Reading a nanobody interface with nitrogen regulatory protein P-II

The target is the bacterial nitrogen regulatory protein P-II: MKLIIFVTEDAHADAGVDALVAAGFRVTRLATTGGFLRRGNTTLLVGVEDNQVDRAHEIIQRAAPGTLAITMDLERYERL

The binder starts as this 121-residue nanobody: QVQLVESGGALVQPGGSLRLSCAASGFTYRYYYARWYRQAPGKEREWVAGISSSGRHIFYEDSVKGRFTISRDDARNTVYLQMNSLKPEDTAVYYCAKIVIDSRGLNYDYWGQGTQVTVSS

Co-folded model of the target and the binder:
């Protein structure tokens, strides 16, 4: 299982979340504090099965172009 | 309390069509995502189709692309799956799900009980 960290422009974040969730992914959006008037970046956390990593990348590339993606192995994934 | 109820499942011949409905009661969220899943005997439940809250993003699993159409009617609080050119491989219990993401990014999933679709001669 992999964790993907997407760093997207705020202007594209809603579209990115919409597309990933509609495509069957579970997405966690990190909250921004401070109430910005200007656009910044939004971080999305997506846990995926190994065979879904490329699909998640393709979706975000179309919905939120210019997004940075960092993919890591998940050693432990637990609900406490 | 929230209830999702799927309907429209039936026995049909290969090449036939069915329209599944997912009606919600007690569901008051205006912004939600909808998905259809299916589970064939002896297999894990698999995602089939999804539609975003705005309706702007629609996705299908490869084996149903071009044959199935997901849609939503928010005025009737109902989600649909139009299934055309049905194959025996589409035989499964079909489930609808609605997903709400709150302001903190937490996901809340609501599921129906399923409707049986059987495709055989």
């Amino acid at each position: 299982m992999k964790l993907i960290i997407f760093v997207t422009e705020d202007a594209h974040a809603d579209a990115g979340v919409d597309a990933l969730v509609a495509a069957g992914f579970r997405v966690t959006r990190l909250a921004t504090t401070g109430g910005f008037l200007r656009r910044g970046n939004t971080t999305l956390l997506v846990g995926v099965e190994d065979n879904q990593v490329d699909r998640a990348h393709e979706i975000i590339q179309r919905a939120a172009p210019g997004t940075l993606a960092i993919t890591m192995d998940l050693e432990r994934y637990e609900r406490l | 309390q929230v209830q999702l109820v799927e309907s429209g499942g039936a026995l049909v011949q290969p090449g036939g069509s069915l329209r599944l409905s997912c009606a919600a009661s007690g569901f008051t969220y205006r912004y939600y995502y909808a998905r259809w899943y299916r589970q064939a005997p002896g297999k894990e439940r698999e995602w089939v189709a999804g539609i975003s809250s705005s309706g702007r993003h629609i996705f299908y699993e490869d084996s149903v692309k071009g044959r199935f159409t997901i849609s939503r009617d928010d005025a009737r609080n109902t989600v649909y799956l139009q299934m055309n050119s049905l194959k025996p491989e589409d035989t499964a219990v079909y489930y609808c799900a609605k997903i709400v993401i709150d302001s903190r990014g937490l996901n809340y999933d609501y599921w129906g009980q399923g409707t049986q679709v059987t495709v055989s001669s």

Both chains are numbered sequentially, without an antibody scheme. The site on the target comprises a helix (A15 to A23), the following loop and strand (G24 to R29), and part of a second helix (R55, I59, A63). All structures and outcomes here are computed, and none has been checked by experiment. Each step mutates the baseline, meaning the best binder so far.

Does the Y31→R variant gain or lose predicted affinity?

Result: Neither; predicted affinity is about the same. This CDR1 position makes no lasting target contact as tyrosine or arginine, and the baseline stays.

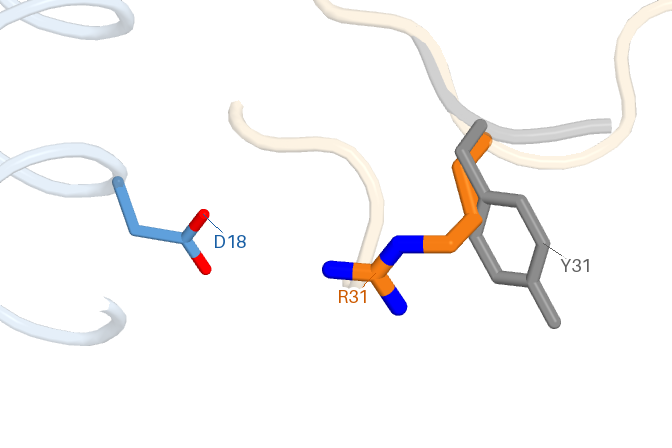
Y31→R with target D18; close-ups show the old side chain in gray, the new in orange and target residues in blue. In every panel, a dashed line is a polar contact in that particular model; the text follows the consensus of the predictions, so the two can differ.

Does Y33→P/I51→M/N107→Q enhance predicted affinity over the baseline?

Result: Yes, it is predicted to, and this becomes the baseline. In CDR1, proline keeps tyrosine's packing against target V21 but gives up its packing and hydrogen bond with target D18. Binder S53 now hydrogen-bonds to that aspartate through both backbone and side chain, and binder I99 meets target V21. In CDR3, Q107 retains asparagine's contacts with target R26 and V27 and adds a bond from its own backbone to R26. Position 51 in CDR2 only grazes target A22 either way. The new bonds may explain the gain, but no single mutation can be credited.

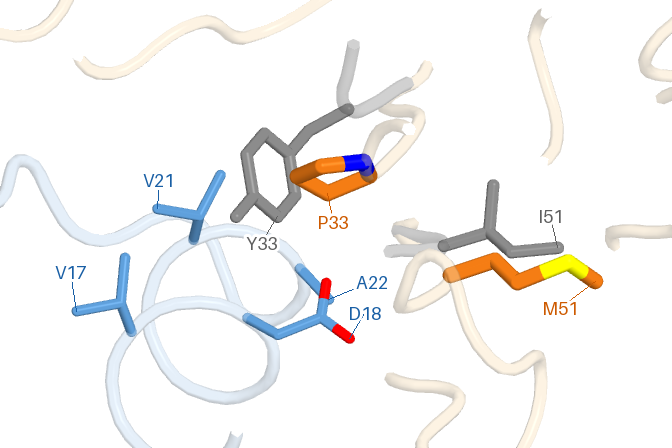
Y33→P and I51→M with target V17, D18, V21 and A22.

What does S52→G do to modelled affinity?

Result: It raises modelled affinity and is carried forward. Serine in CDR2 rests against target D18, whereas glycine only brushes target D18 and A22. Binder H57 gains packing against target A15 and D18 and a hydrogen bond to D18, although binder I101 loses its packing with target V17. Removing the side chain probably lets the histidine settle against the helix.

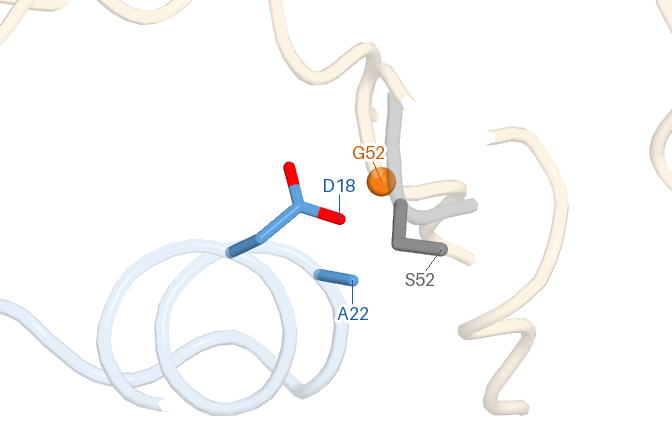
S52→G with target D18 and A22.

Does M51→I disrupt the predicted association?

Result: No, predicted association is essentially unaffected, and the baseline keeps methionine. Both hydrophobic side chains merely skim target A22, so the interface changes little.

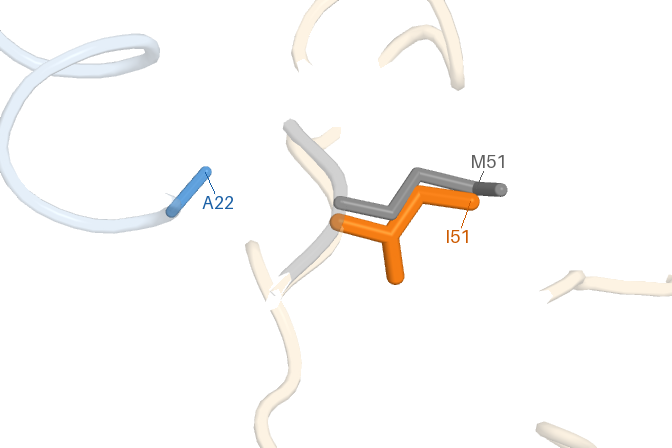
M51→I with target A22.

True or false: would P33→R/G52→D/D109→Y cost some predicted binding?

Result: True, much predicted binding is lost, and the baseline stands. No reliable pose emerges, leaving only the old contacts as clues. Tyrosine cannot keep the salt bridge from CDR3 D109 to target R26, aspartate at 52 would bring a like charge near target D18, and arginine replaces a compact contact with target V21. Any of these could contribute.

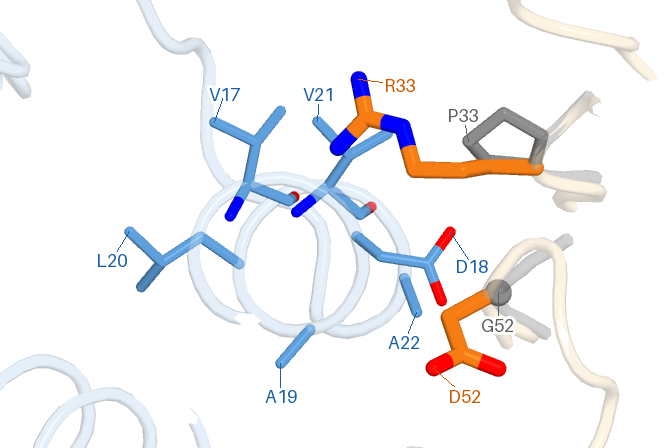
P33→R and G52→D laid onto the baseline pose, with target V17 through A22.

Is predicted binding impaired by P33→Y?

Result: No, predicted binding is preserved, and the baseline keeps proline. Tyrosine covers target V21 as proline does and also leans on target D18, to no clear benefit. Either ring seems adequate against the valine.

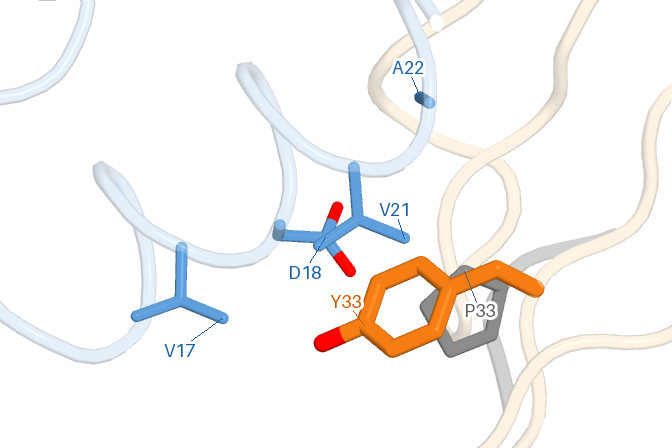
P33→Y with target V17, D18, V21 and A22.

On the present baseline, does Y31→R gain or lose predicted affinity?

Result: Neither; predicted affinity holds about level, so the mutation is not kept. Position 31 still forms no consistent target contact with either side chain.

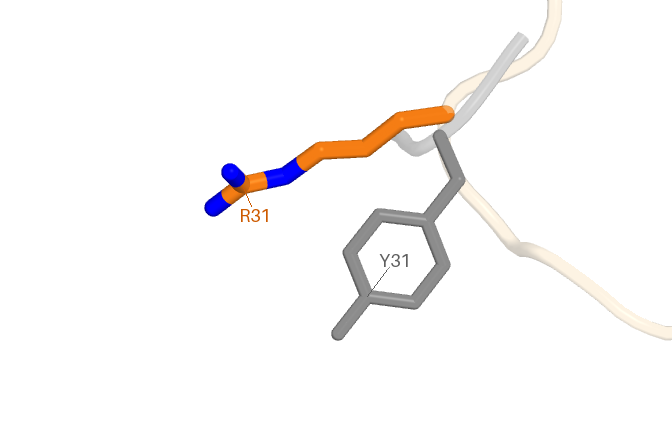
Y31→R, with no target residue near enough to draw.

Does H57→V/L106→S/Q107→D enhance modelled affinity over the baseline?

Result: No, modelled affinity is greatly diminished, and the variant, which cannot be placed confidently, is set aside. In CDR2, H57 lies against target A15, D18 and A19, and valine cannot reproduce its hydrogen bond to D18. In CDR3, L106 only grazes target T28, while Q107 engages target R26 and V27, a fit the shorter, charged aspartate may not match. The changes at 57 and 107 are therefore the likelier causes.

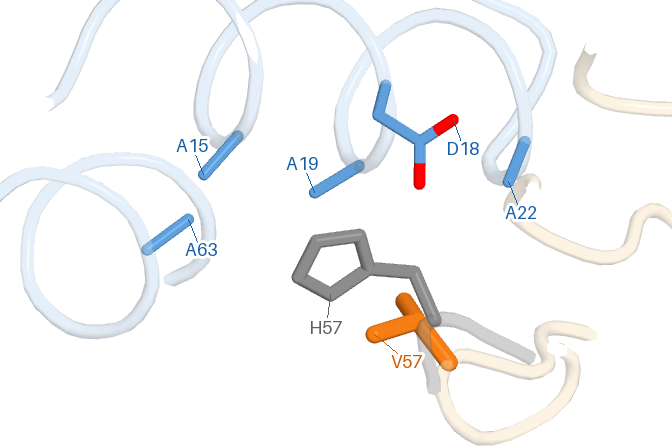
H57→V with target A15, D18, A19, A22 and A63.

What does M51→I/G52→L/F59→Y do to predicted affinity?

Result: It lowers predicted affinity sharply, leaving no dependable pose, and the baseline holds. M51→I is neutral alone, which points toward the other CDR2 mutations. Leucine may crowd target D18 and A22 where glycine leaves room. Tyrosine adds a hydroxyl to a ring seated among nonpolar target A19, A22, A23 and I59, where it may lack space or a partner.

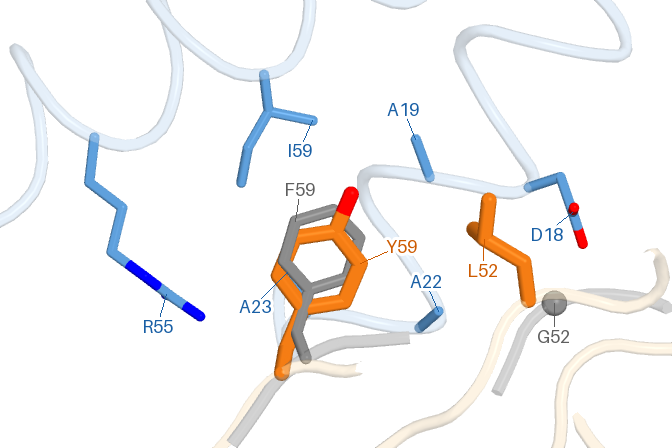
F59→Y and G52→L with target D18, A19, A22, A23, R55 and I59.

Does Y31→R/M51→I disrupt the predicted association?

Result: No, predicted association is promoted, and both mutations join the baseline. Position 31 still has no stable target contact, and isoleucine skims target A22 as methionine does. Each mutation is neutral alone, and the contacts do not explain their joint gain.

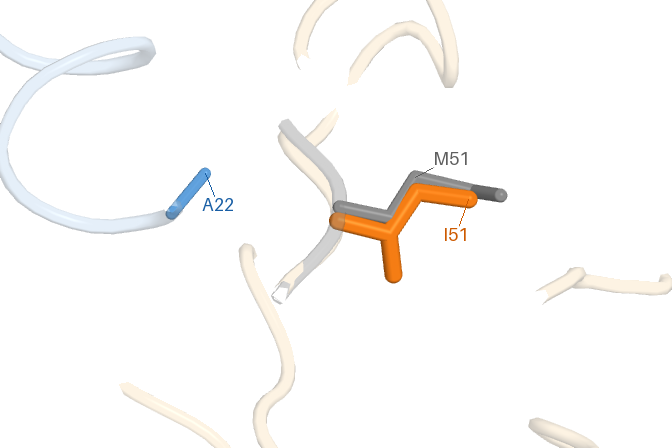
M51→I with target A22.

True or false: would R35→Y/S53→D/G105→F cost some modelled binding?

Result: True, modelled binding falls steeply, with no trustworthy pose, and nothing is kept. In CDR1, R35 hydrogen-bonds to the backbone of target V21 and F25, a bridge tyrosine is unlikely to copy. Aspartate at 53 in CDR2 would face target D18 with a like charge in place of a donor hydroxyl. In CDR3, G105 pairs backbone to backbone with target R29, a close approach that phenylalanine could obstruct.

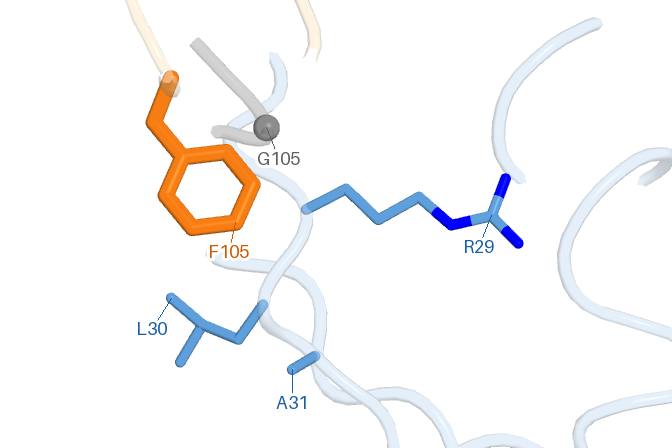
G105→F laid onto the baseline pose, with target R29, L30 and A31.

Is predicted binding impaired by G52→A/H57→Y/F59→K?

Result: Yes, predicted binding is severely impaired, and the baseline remains. Alanine presses on target D18, which glycine hardly touches. Tyrosine lies against target D18, A19 and A63 but lacks histidine's bond to D18 and its contact with target A15. Lysine keeps target A22 and A23 yet misses target A19 and I59. The lost bond and reduced hydrophobic cover plausibly both matter.

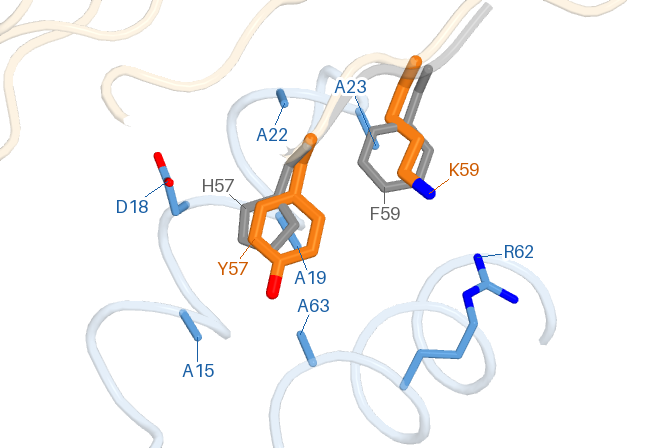
H57→Y and F59→K with target A15, D18, A19, A22, A23 and A63.

Does G50→Y/D109→E gain or lose predicted affinity?

Result: It loses a great deal of predicted affinity and is dropped. G50 in CDR2 just brushes target A22, whereas tyrosine packs against target D18, V21 and A22 and hydrogen-bonds to D18. Binder F59 and Q107 also gain packing, but binder P33 loses target V21, and binder R35 loses target G24 and F25. Glutamate at 109 keeps the charge but not the salt bridge to target R26. The new contacts apparently come at the expense of more useful ones.

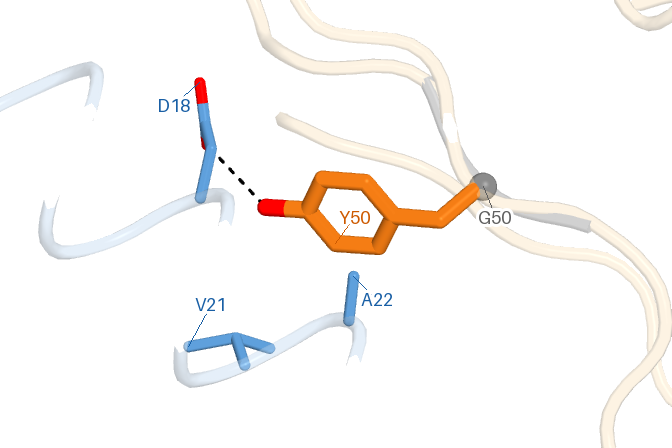
G50→Y with target D18, V21 and A22, the old binder laid onto the new pose.

Does P33→I/G50→F/G52→S enhance computed affinity over the baseline?

Result: No, computed affinity is much diminished, and the baseline is unchanged. Isoleucine adds target D18 to the V21 contact, while phenylalanine and serine bear on target A22 and D18 respectively. The pose shifts: binder R31 forms a salt bridge with target D14, and binder I101 meets target V17. Binder R35 gains a bond to the backbone of target A22 but loses its bond to target F25 and its packing with target V21 and G24. Filling both glycine positions may push the binder out of register.

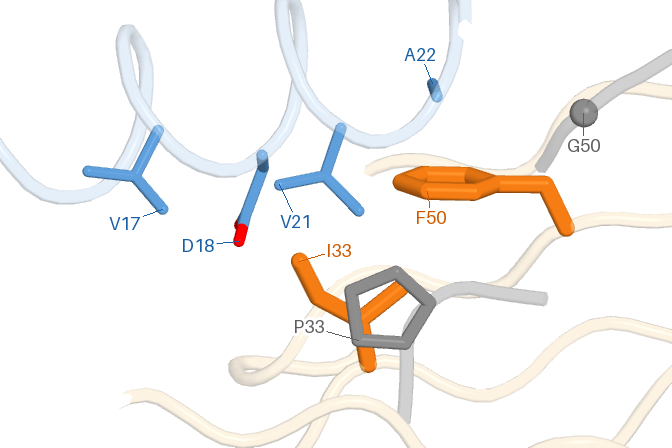
P33→I and G50→F with target V17, D18, V21 and A22.

What does R35→F/S53→F/I101→Y do to predicted affinity?

Result: It lowers predicted affinity greatly and is not kept. F35 packs against target V21 and A22 without arginine's hydrogen bonds. F53 touches target D18 and keeps the backbone bond to it, but loses the hydroxyl's. In CDR3, Y101 turns isoleucine's glancing contacts into packing with target V17 and a bond to the backbone of target V27. Binder H57 also loses packing with target D18, and binder Q107 its bond to target R26. Added aromatic surface seemingly cannot replace this polar network.

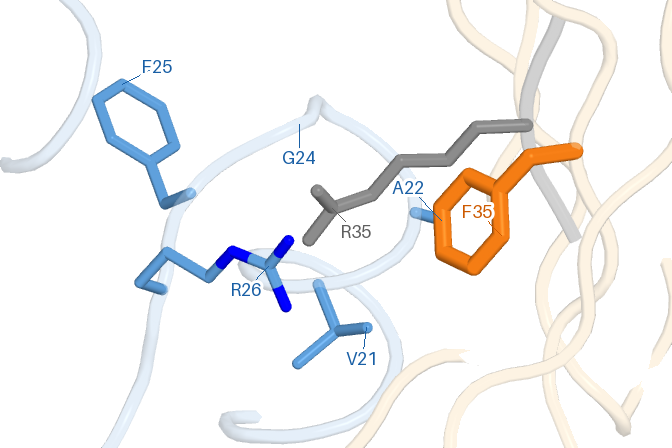
R35→F with target V21, A22, G24, F25 and R26.

Does G50→V disrupt the predicted association?

Result: Yes, predicted association is badly disrupted, no convincing pose remains, and glycine stays. G50 already grazes target A22, so a branched side chain probably has too little room. This single mutation supports crowding as an explanation for the tyrosine and phenylalanine variants at 50 too.

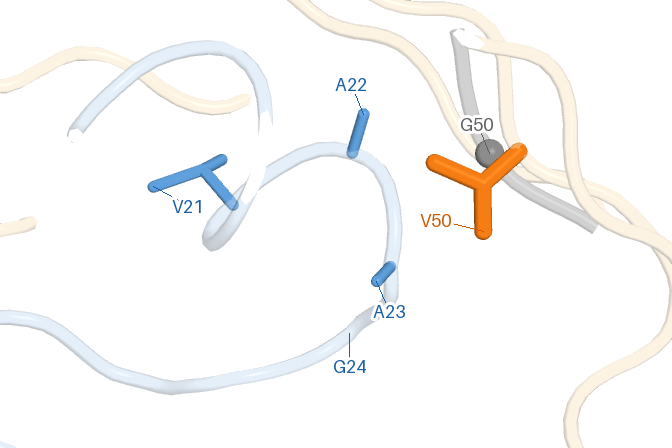
G50→V with target V21, A22, A23 and G24.

The best design overall carries Y31→R/Y33→P/S52→G/N107→Q and ranks far above the start, with a confidently predicted interface: QVQLVESGGALVQPGGSLRLSCAASGFTYRRYPARWYRQAPGKEREWVAGIGSSGRHIFYEDSVKGRFTISRDDARNTVYLQMNSLKPEDTAVYYCAKIVIDSRGLQYDYWGQGTQVTVSS

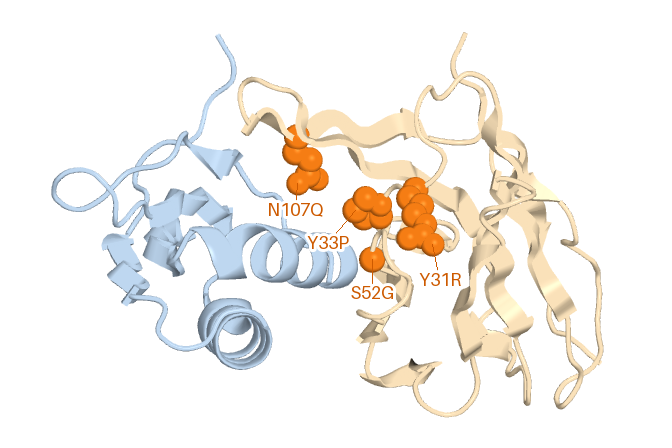
The final complex, with the target pale blue, the binder pale orange and side chains that differ from the start as orange spheres.

The predictions favor a binder that leaves room for the target's alanine-rich helix, with glycine at binder positions 50 and 52, each supported by a single mutation. Binder position 33 accepts proline or tyrosine against target V21, which binder I99 also covers. Binder R31 and I51 help as a pair, for reasons the contacts do not reveal.

The other preferences are inferred from modelled contacts and combined mutations. Target D18 suits hydrogen-bond donors, here binder S53 and H57. Hydrophobic rings cover the patch around target A23, here binder F59 and framework W47. The target's loop and strand are held by the binder's long donor R35, polar Q107, acidic D109 and the backbone of G105. The predictions argue against bulk at binder positions 50 and 52, negative charge beside target D18, a polar group at binder position 59, and trading established hydrogen bonds or the salt bridge for extra packing.